# Reading a nanobody interface on a DUF2795 domain-containing protein

The nanobody covers a surface of helices and neighbouring loops on its target, a DUF2795 domain-containing protein, where aromatic and small residues lie beside lysines. Every structure, and every verdict on binding, comes from computation rather than measurement.

Target sequence: MSWCKVSSLSASVAKAFEGFPYPATKRRVLSRTRRIVVEGWKVGHFLKHALAKERYFGLREIMETLRVGLKGGGNGFSTGSPS

Starting nanobody: QVQLQESGGGLVQAGGSLRLSCAASGSISSEKLWTWYRQAPGKQREWVATMNEDGDTDYASSVEGRFTLSRDNAKNTVYLQMNSLKPEDTAVYYCNLIQRGRHYWGQGTQVTVSS

Predicted structure:
């Protein structure tokens, strides 16, 4: 049994976004991710709720959104701060 | 604006069961995503299970068939029923709520499965 690793997730997402034209709307980003499944995780379903911006300028912004869930949100509580 | 409180962790023998709870308070949106993650010492945090506002669920391959998400909408609470526990399930389990692109996290609850 293997854990879902950040590197495996990163590789799958990076491959899906090869040649993807930026800047892109959230809708177009989500459309590209529709079929990405990494060890059971349907990445597009996660991103539907996690993508906070309406426009993305590169893969790095998308990858950071994914990493927040896997690396923790900075602290164990939310104070209502926008971040 | 949203606070999450996990509970239900503990020590259990392999083959046993535990039910984790995550109660949310504050301003809860109708469009939201509940996620459980877990993290063992020295390892990367692992996605475990996700439930959306419609009750649709997805599970990591390592837990499918053994873990079940459910919810009580009136209490803004989700539950993770963990059956047939294995030592490999030992971790701190974190509840996460996403709404409007913002993440809210609980403090984590320790689950320890002894052989």
């Amino acid at each position: 049994m293997s854990w879902c690793k950040v590197s495996s997730l990163s590789a799958s997402v990076a491959k899906a976004f090869e040649g993807f034209p930026y800047p892109a709307t959230k809708r177009r980003v989500l459309s590209r991710t529709r079929r990405i499944v990494v060890e059971g995780w349907k990445v597009g379903h996660f991103l539907k709720h996690a993508l906070a911006k309406e426009r993305y300028f590169g893969l790095r912004e998308i990858m950071e959104t994914l990493r927040v869930g896997l690396k923790g949100g900075g602290n164990g509580f939310s104070t209502g701060s926008p971040s | 604006q949203v606070q999450l409180q996990e509970s239900g962790g503990g020590l259990v023998q392999a083959g046993g069961s535990l039910r984790l709870s995550c109660a949310a308070s504050g301003s809860i949106s109708s469009e939201k995503l509940w996620t459980w993650y877990r993290q063992a010492p020295g390892k990367q945090r692992e996605w475990v299970a996700t439930m959306n506002e419609d009750g649709d669920t997805d599970y990591a391959s390592s837990v499918e068939g053994r873990f079940t998400l459910s919810r009580d909408n009136a209490k803004n609470t989700v539950y993770l029923q963990m059956n047939s526990l294995k030592p490999e399930d030992t971790a701190v389990y974190y509840c996460n709520l996403i709404q409007r692109g913002r993440h809210y996290w609980g403090q984590g609850t320790q689950v320890t499965v002894s052989s």

Numbering is sequential along each chain, and all replacements are in the binder.

## I to D at position 98

Problem: I98, in CDR3, packs against target F46, H49 and A50. How does aspartate compare?

Solution: The modelled interaction gets weaker, and no reliable pose emerges. A charge probably suits this largely nonpolar patch poorly.

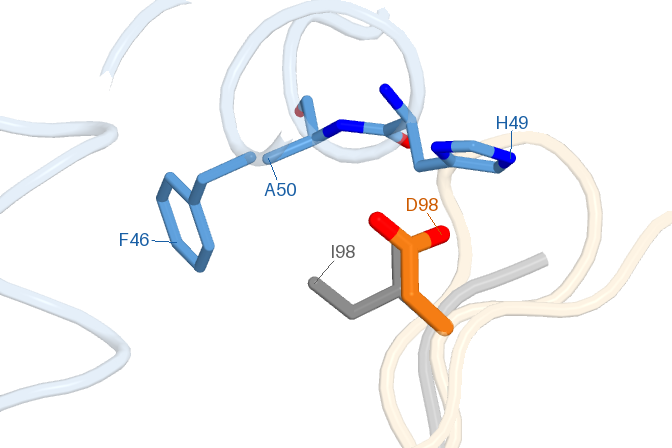
I to D at position 98, overlaid on the earlier pose near F46, H49 and A50, with the old side chain gray, the new orange and target residues blue. Dashes in these pictures mark polar contacts in a single prediction; the text goes by what most predictions agree on, which may be fewer bonds.

## E to K at position 31

Problem: E31, in CDR1, grazes target K48 and H49. What does reversing its charge do?

Solution: The predicted effect is positive, and this mutant becomes the running best. K31 only brushes H49, so the contacts do not explain the gain.

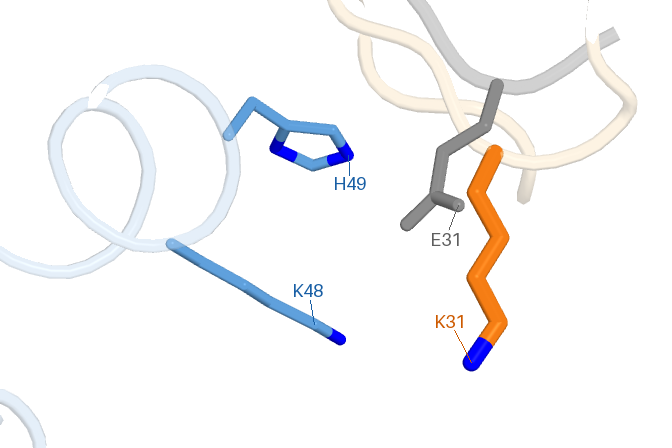
E to K at position 31, near target K48 and H49.

## K to L at position 32 and E to D at position 53

Problem: The backbone of K32 (CDR1) and residue E53 (CDR2) each hydrogen-bond to target H49. What follows from changing both?

Solution: A large predicted loss follows, with no dependable pose. The shorter acid may miss H49, but this mutant cannot separate the replacements.

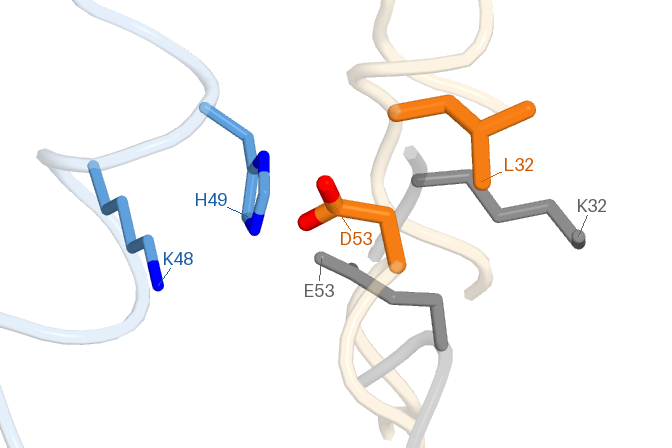
K to L at position 32 and E to D at position 53, near target K48 and H49.

## H to F at position 103

Problem: H103, in CDR3, rests on target V68. How does a nonpolar ring fare?

Solution: It scores far below the running best in the model. The pose is uncertain, leaving the cause unclear.

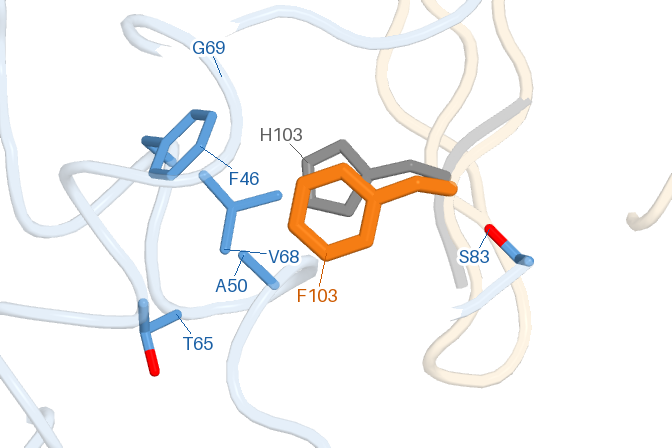
H to F at position 103, overlaid on the earlier pose near target F46, A50, V68 and G69.

## K to L at position 32 and H to F at position 103

Problem: K32 bonds to target H49 through its backbone, and H103 touches target V68. What if these change together?

Solution: The modelled interaction gets weaker. L32 keeps the backbone bond, and F103 packs against target F46, A50, V68 and G69. However, framework Y37 and W105 lose target G69, and S61 loses its bond to target E39, which may outweigh the new packing.

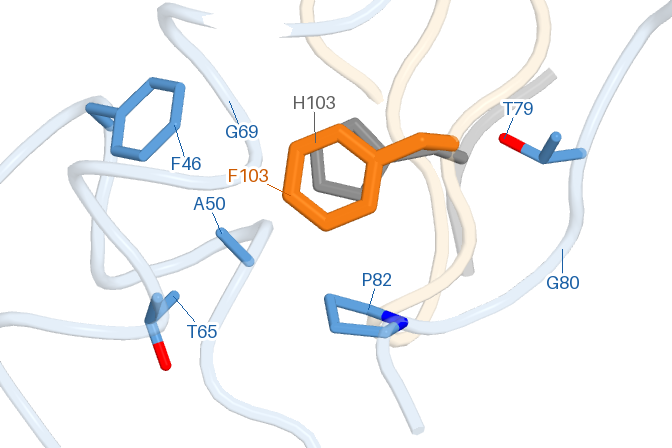
H to F at position 103 in the double mutant, near target F46, A50, T65 and G69.

## E to D at position 53

Problem: E53 hydrogen-bonds to target H49. What does shortening it do on its own?

Solution: The predicted effect is strongly negative, without a trustworthy pose. In this setting, aspartate may not reach H49.

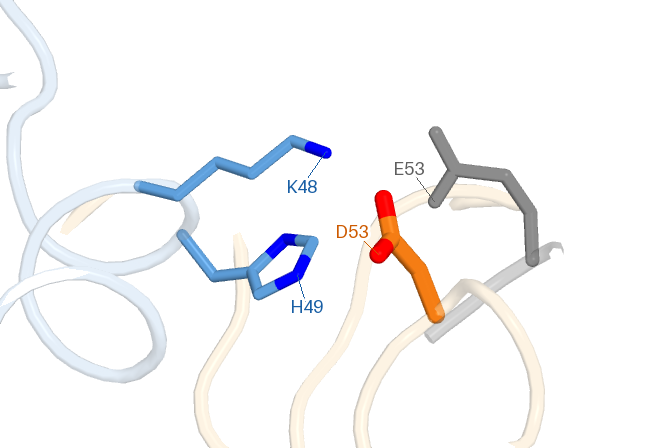
E to D at position 53, near target K48 and H49.

## L to Y at position 33

Problem: L33, in CDR1, lies against target F46 and H49. How does tyrosine compare?

Solution: The modelled interaction gets much weaker, and the binder cannot be placed reliably. The larger ring may crowd this spot.

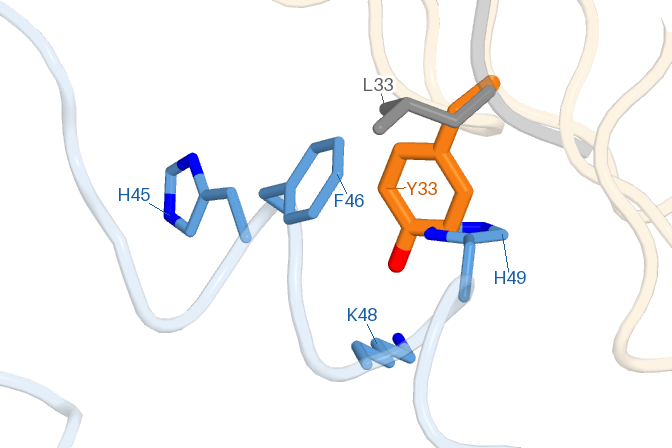
L to Y at position 33, overlaid on the earlier pose near target H45, F46, K48 and H49.

## D to Y at position 58

Problem: D58, in CDR2, packs and forms a salt bridge with target K42, and hydrogen-bonds to target H45. What does tyrosine do here?

Solution: It brings a large predicted loss and no credible pose. Tyrosine removes the charge and adds bulk, which may be hard to accommodate.

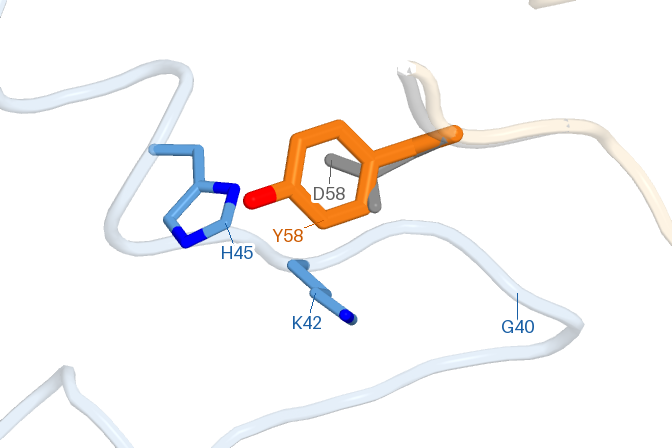
D to Y at position 58, overlaid on the earlier pose near target G40, K42 and H45.

## L to Y at position 33 and G to E at position 101

Problem: L33 contacts target F46 and H49, while G101, in CDR3, skims target H49, A50 and A52. How does the pair fare?

Solution: This mutant scores far below the running best, its modelled pose unresolved. Y33 alone already does similarly, so the part played by E101 is unknown.

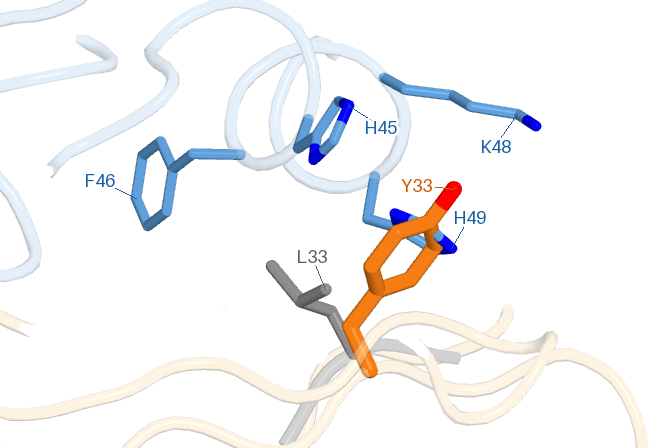
L to Y at position 33 in the double mutant, overlaid on the earlier pose near target H45, F46, K48 and H49.

## L to I at position 33

Problem: L33 packs against target F46 and H49. What happens with its isomer?

Solution: The predicted loss is large, and no pose is convincing. Isoleucine branches nearer the backbone, so shape probably matters as well as size.

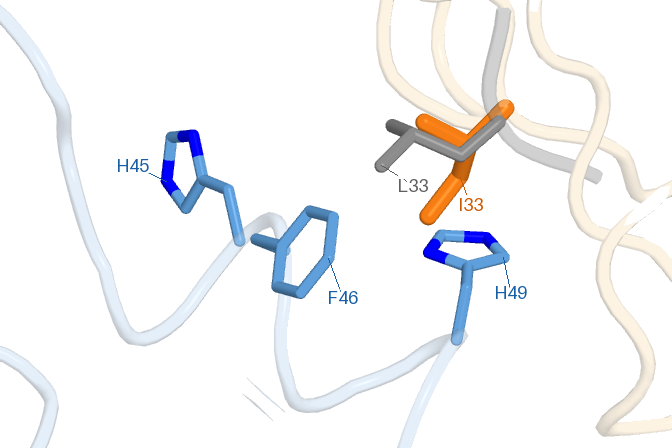
L to I at position 33, overlaid on the earlier pose near target H45, F46 and H49.

## L to F at position 33

Problem: L33 meets the rings of target F46 and H49. How does phenylalanine compare?

Solution: The modelled interaction gets far weaker, with placement in doubt. Being hydrophobic is apparently not enough here.

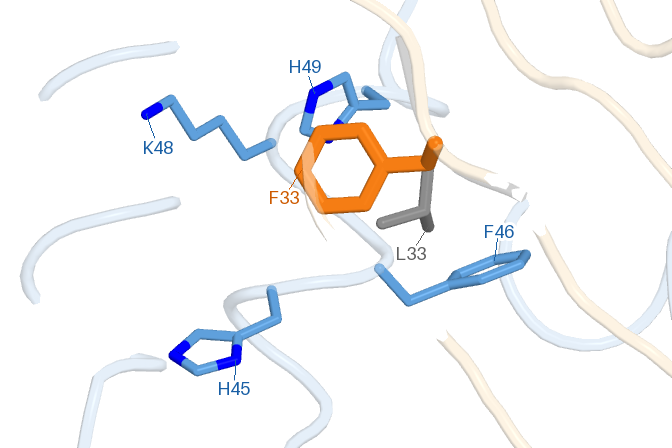
L to F at position 33, overlaid on the earlier pose near target H45, F46, K48 and H49.

## G to F at position 101

Problem: G101 lightly touches target H49, A50 and A52. What does adding a ring do?

Solution: The predicted effect is sharply negative, with no reliable pose. The loop may need glycine's smallness or flexibility.

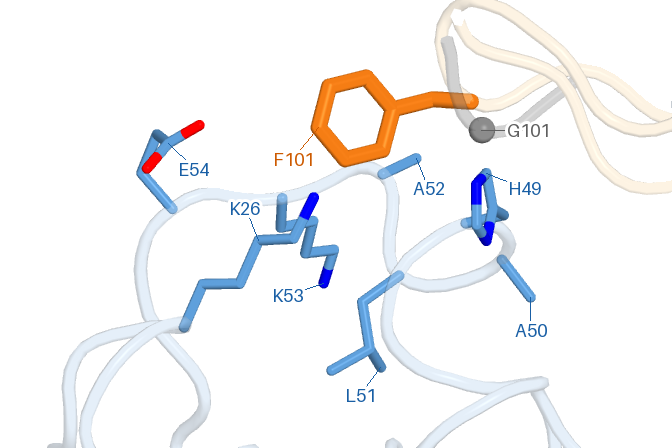
G to F at position 101, overlaid on the earlier pose near target H49, A50, L51 and A52.

## E to D at position 53 and D to S at position 58

Problem: E53 bonds to target H49, and D58 engages target K42 and H45. What if both shrink?

Solution: The result is a predicted gain, and both replacements carry forward. The pose shifts: D53 forms a salt bridge with target K48 and packs against H49, while S58 just grazes target G40 and K42. Binder L33 and N52 gain contact with H45, N52 also by a hydrogen bond. Binder Y37 loses target G69 and L70, and S61 loses its backbone bond to target E39.

Since D53 alone brings a predicted loss, S58 may permit the shift that suits it. S58 alone is untested.

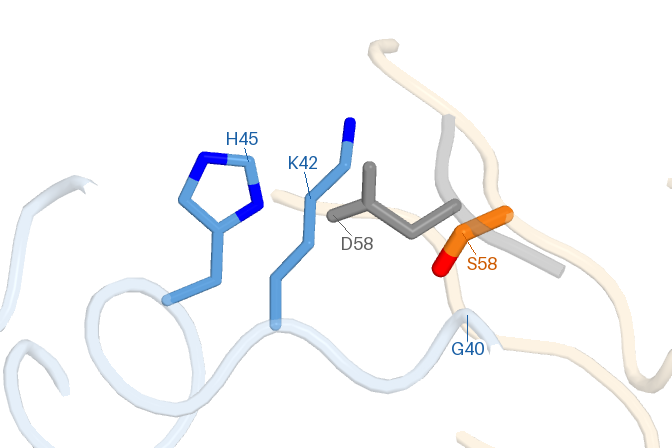
D to S at position 58 in the double mutant, near target G40, K42 and H45.

## H to F at position 103, with D53 and S58

Problem: H103 now packs against target F46 and G69. How does phenylalanine fare in this setting?

Solution: The modelled interaction gets stronger, making this the running best. F103 keeps those contacts and adds target A50, although binder N52 loses its hydrogen bond to target H45. Given the earlier predicted losses with F103, the shifted pose probably lets the ring fit this nonpolar patch.

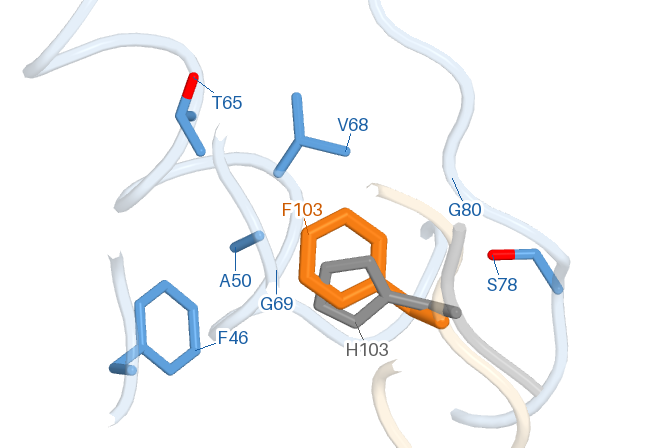
H to F at position 103, near target F46, A50, V68 and G69.

## L to H at position 33

Problem: L33 now touches target H45, F46 and H49. What does a polar ring do?

Solution: It scores far below the running best in the model. The binder adopts a different pose, with H33 against target W41 and H45 but away from F46 and H49. Leucine's particular shape again seems important.

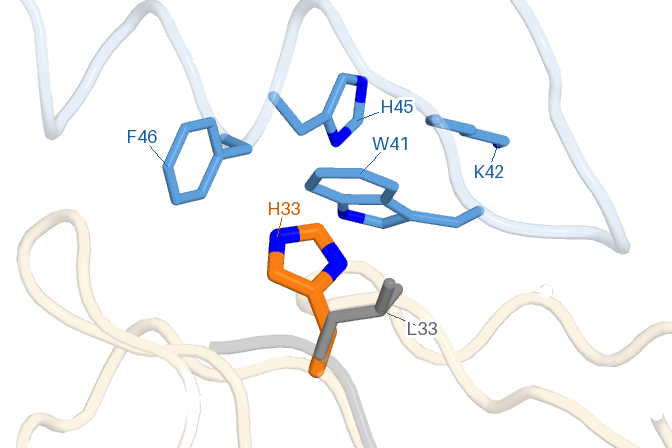
L to H at position 33, with the old binder overlaid on the new pose near target W41, K42, H45 and F46.

## G to L at position 101

Problem: G101 now makes a backbone-to-backbone hydrogen bond with target H49. How does leucine compare?

Solution: A large predicted loss results, and the pose is uncertain. A side chain may obstruct this close approach.

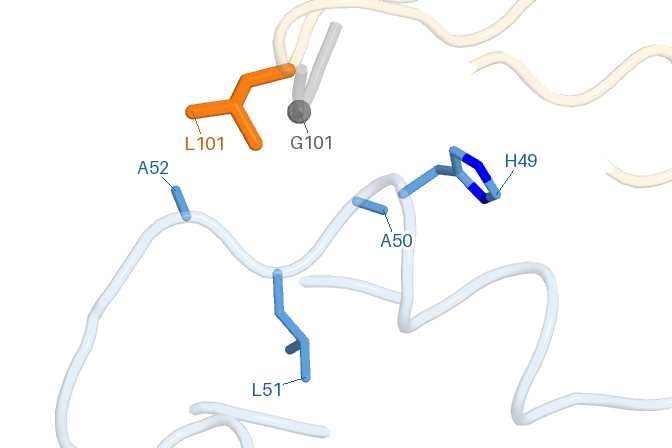
G to L at position 101, near target H49, A50, L51 and A52.

## D to I at position 53

Problem: D53 pairs with target K48 and leans on H49. What does a nonpolar residue do?

Solution: The modelled interaction gets much weaker, with no dependable pose. Isoleucine cannot form the salt bridge, a likely cause.

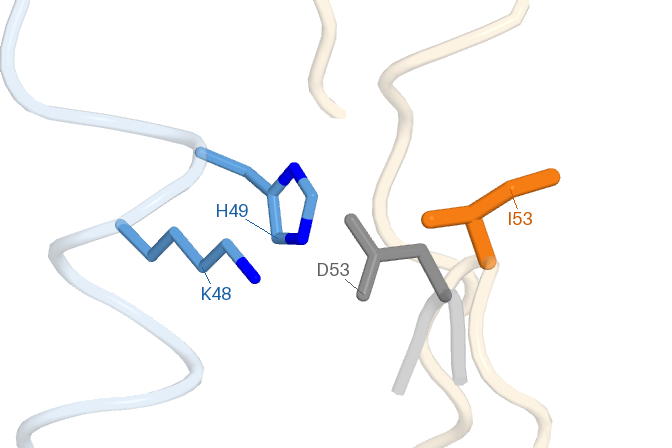
D to I at position 53, near target K48 and H49.

## The resulting design

The best design carries E to K at position 31, E to D at position 53, D to S at position 58 and H to F at position 103. It scores far above the start in predicted binding, with moderate confidence in its interface.

Final nanobody: QVQLQESGGGLVQAGGSLRLSCAASGSISSKKLWTWYRQAPGKQREWVATMNDDGDTSYASSVEGRFTLSRDNAKNTVYLQMNSLKPEDTAVYYCNLIQRGRFYWGQGTQVTVSS

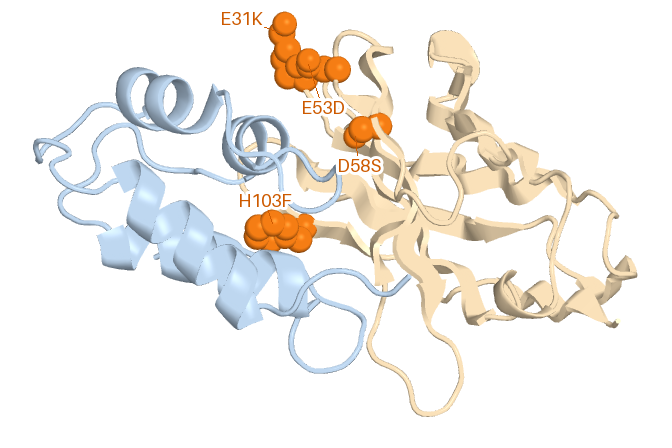
The final complex, with the target pale blue, the binder pale orange and the changed side chains as orange spheres.

## What this target wants

The predictions favor nonpolar packing around target F46, H49 and A50, supplied by binder L33, I98 and, in the shifted pose, F103. They favor glycine at 101, whose backbone bonds to target H49, and lysine over glutamate at 31.

In CDR2, they favor D53 facing target K48, provided it comes with the small S58. The final model also pairs binder D56 with target K42 and bonds binder N52 to H49. Framework W47 packs against target W3, G40 and W41, while Y94 and W105 meet target F77. These supporting positions were never varied.

The predictions disfavor rings or isoleucine at 33, aspartate at 98, bulky residues at 101, tyrosine at 58 and isoleucine at 53. They also warn against judging a replacement in only one setting: D53 and F103 each bring a predicted gain only in the right company.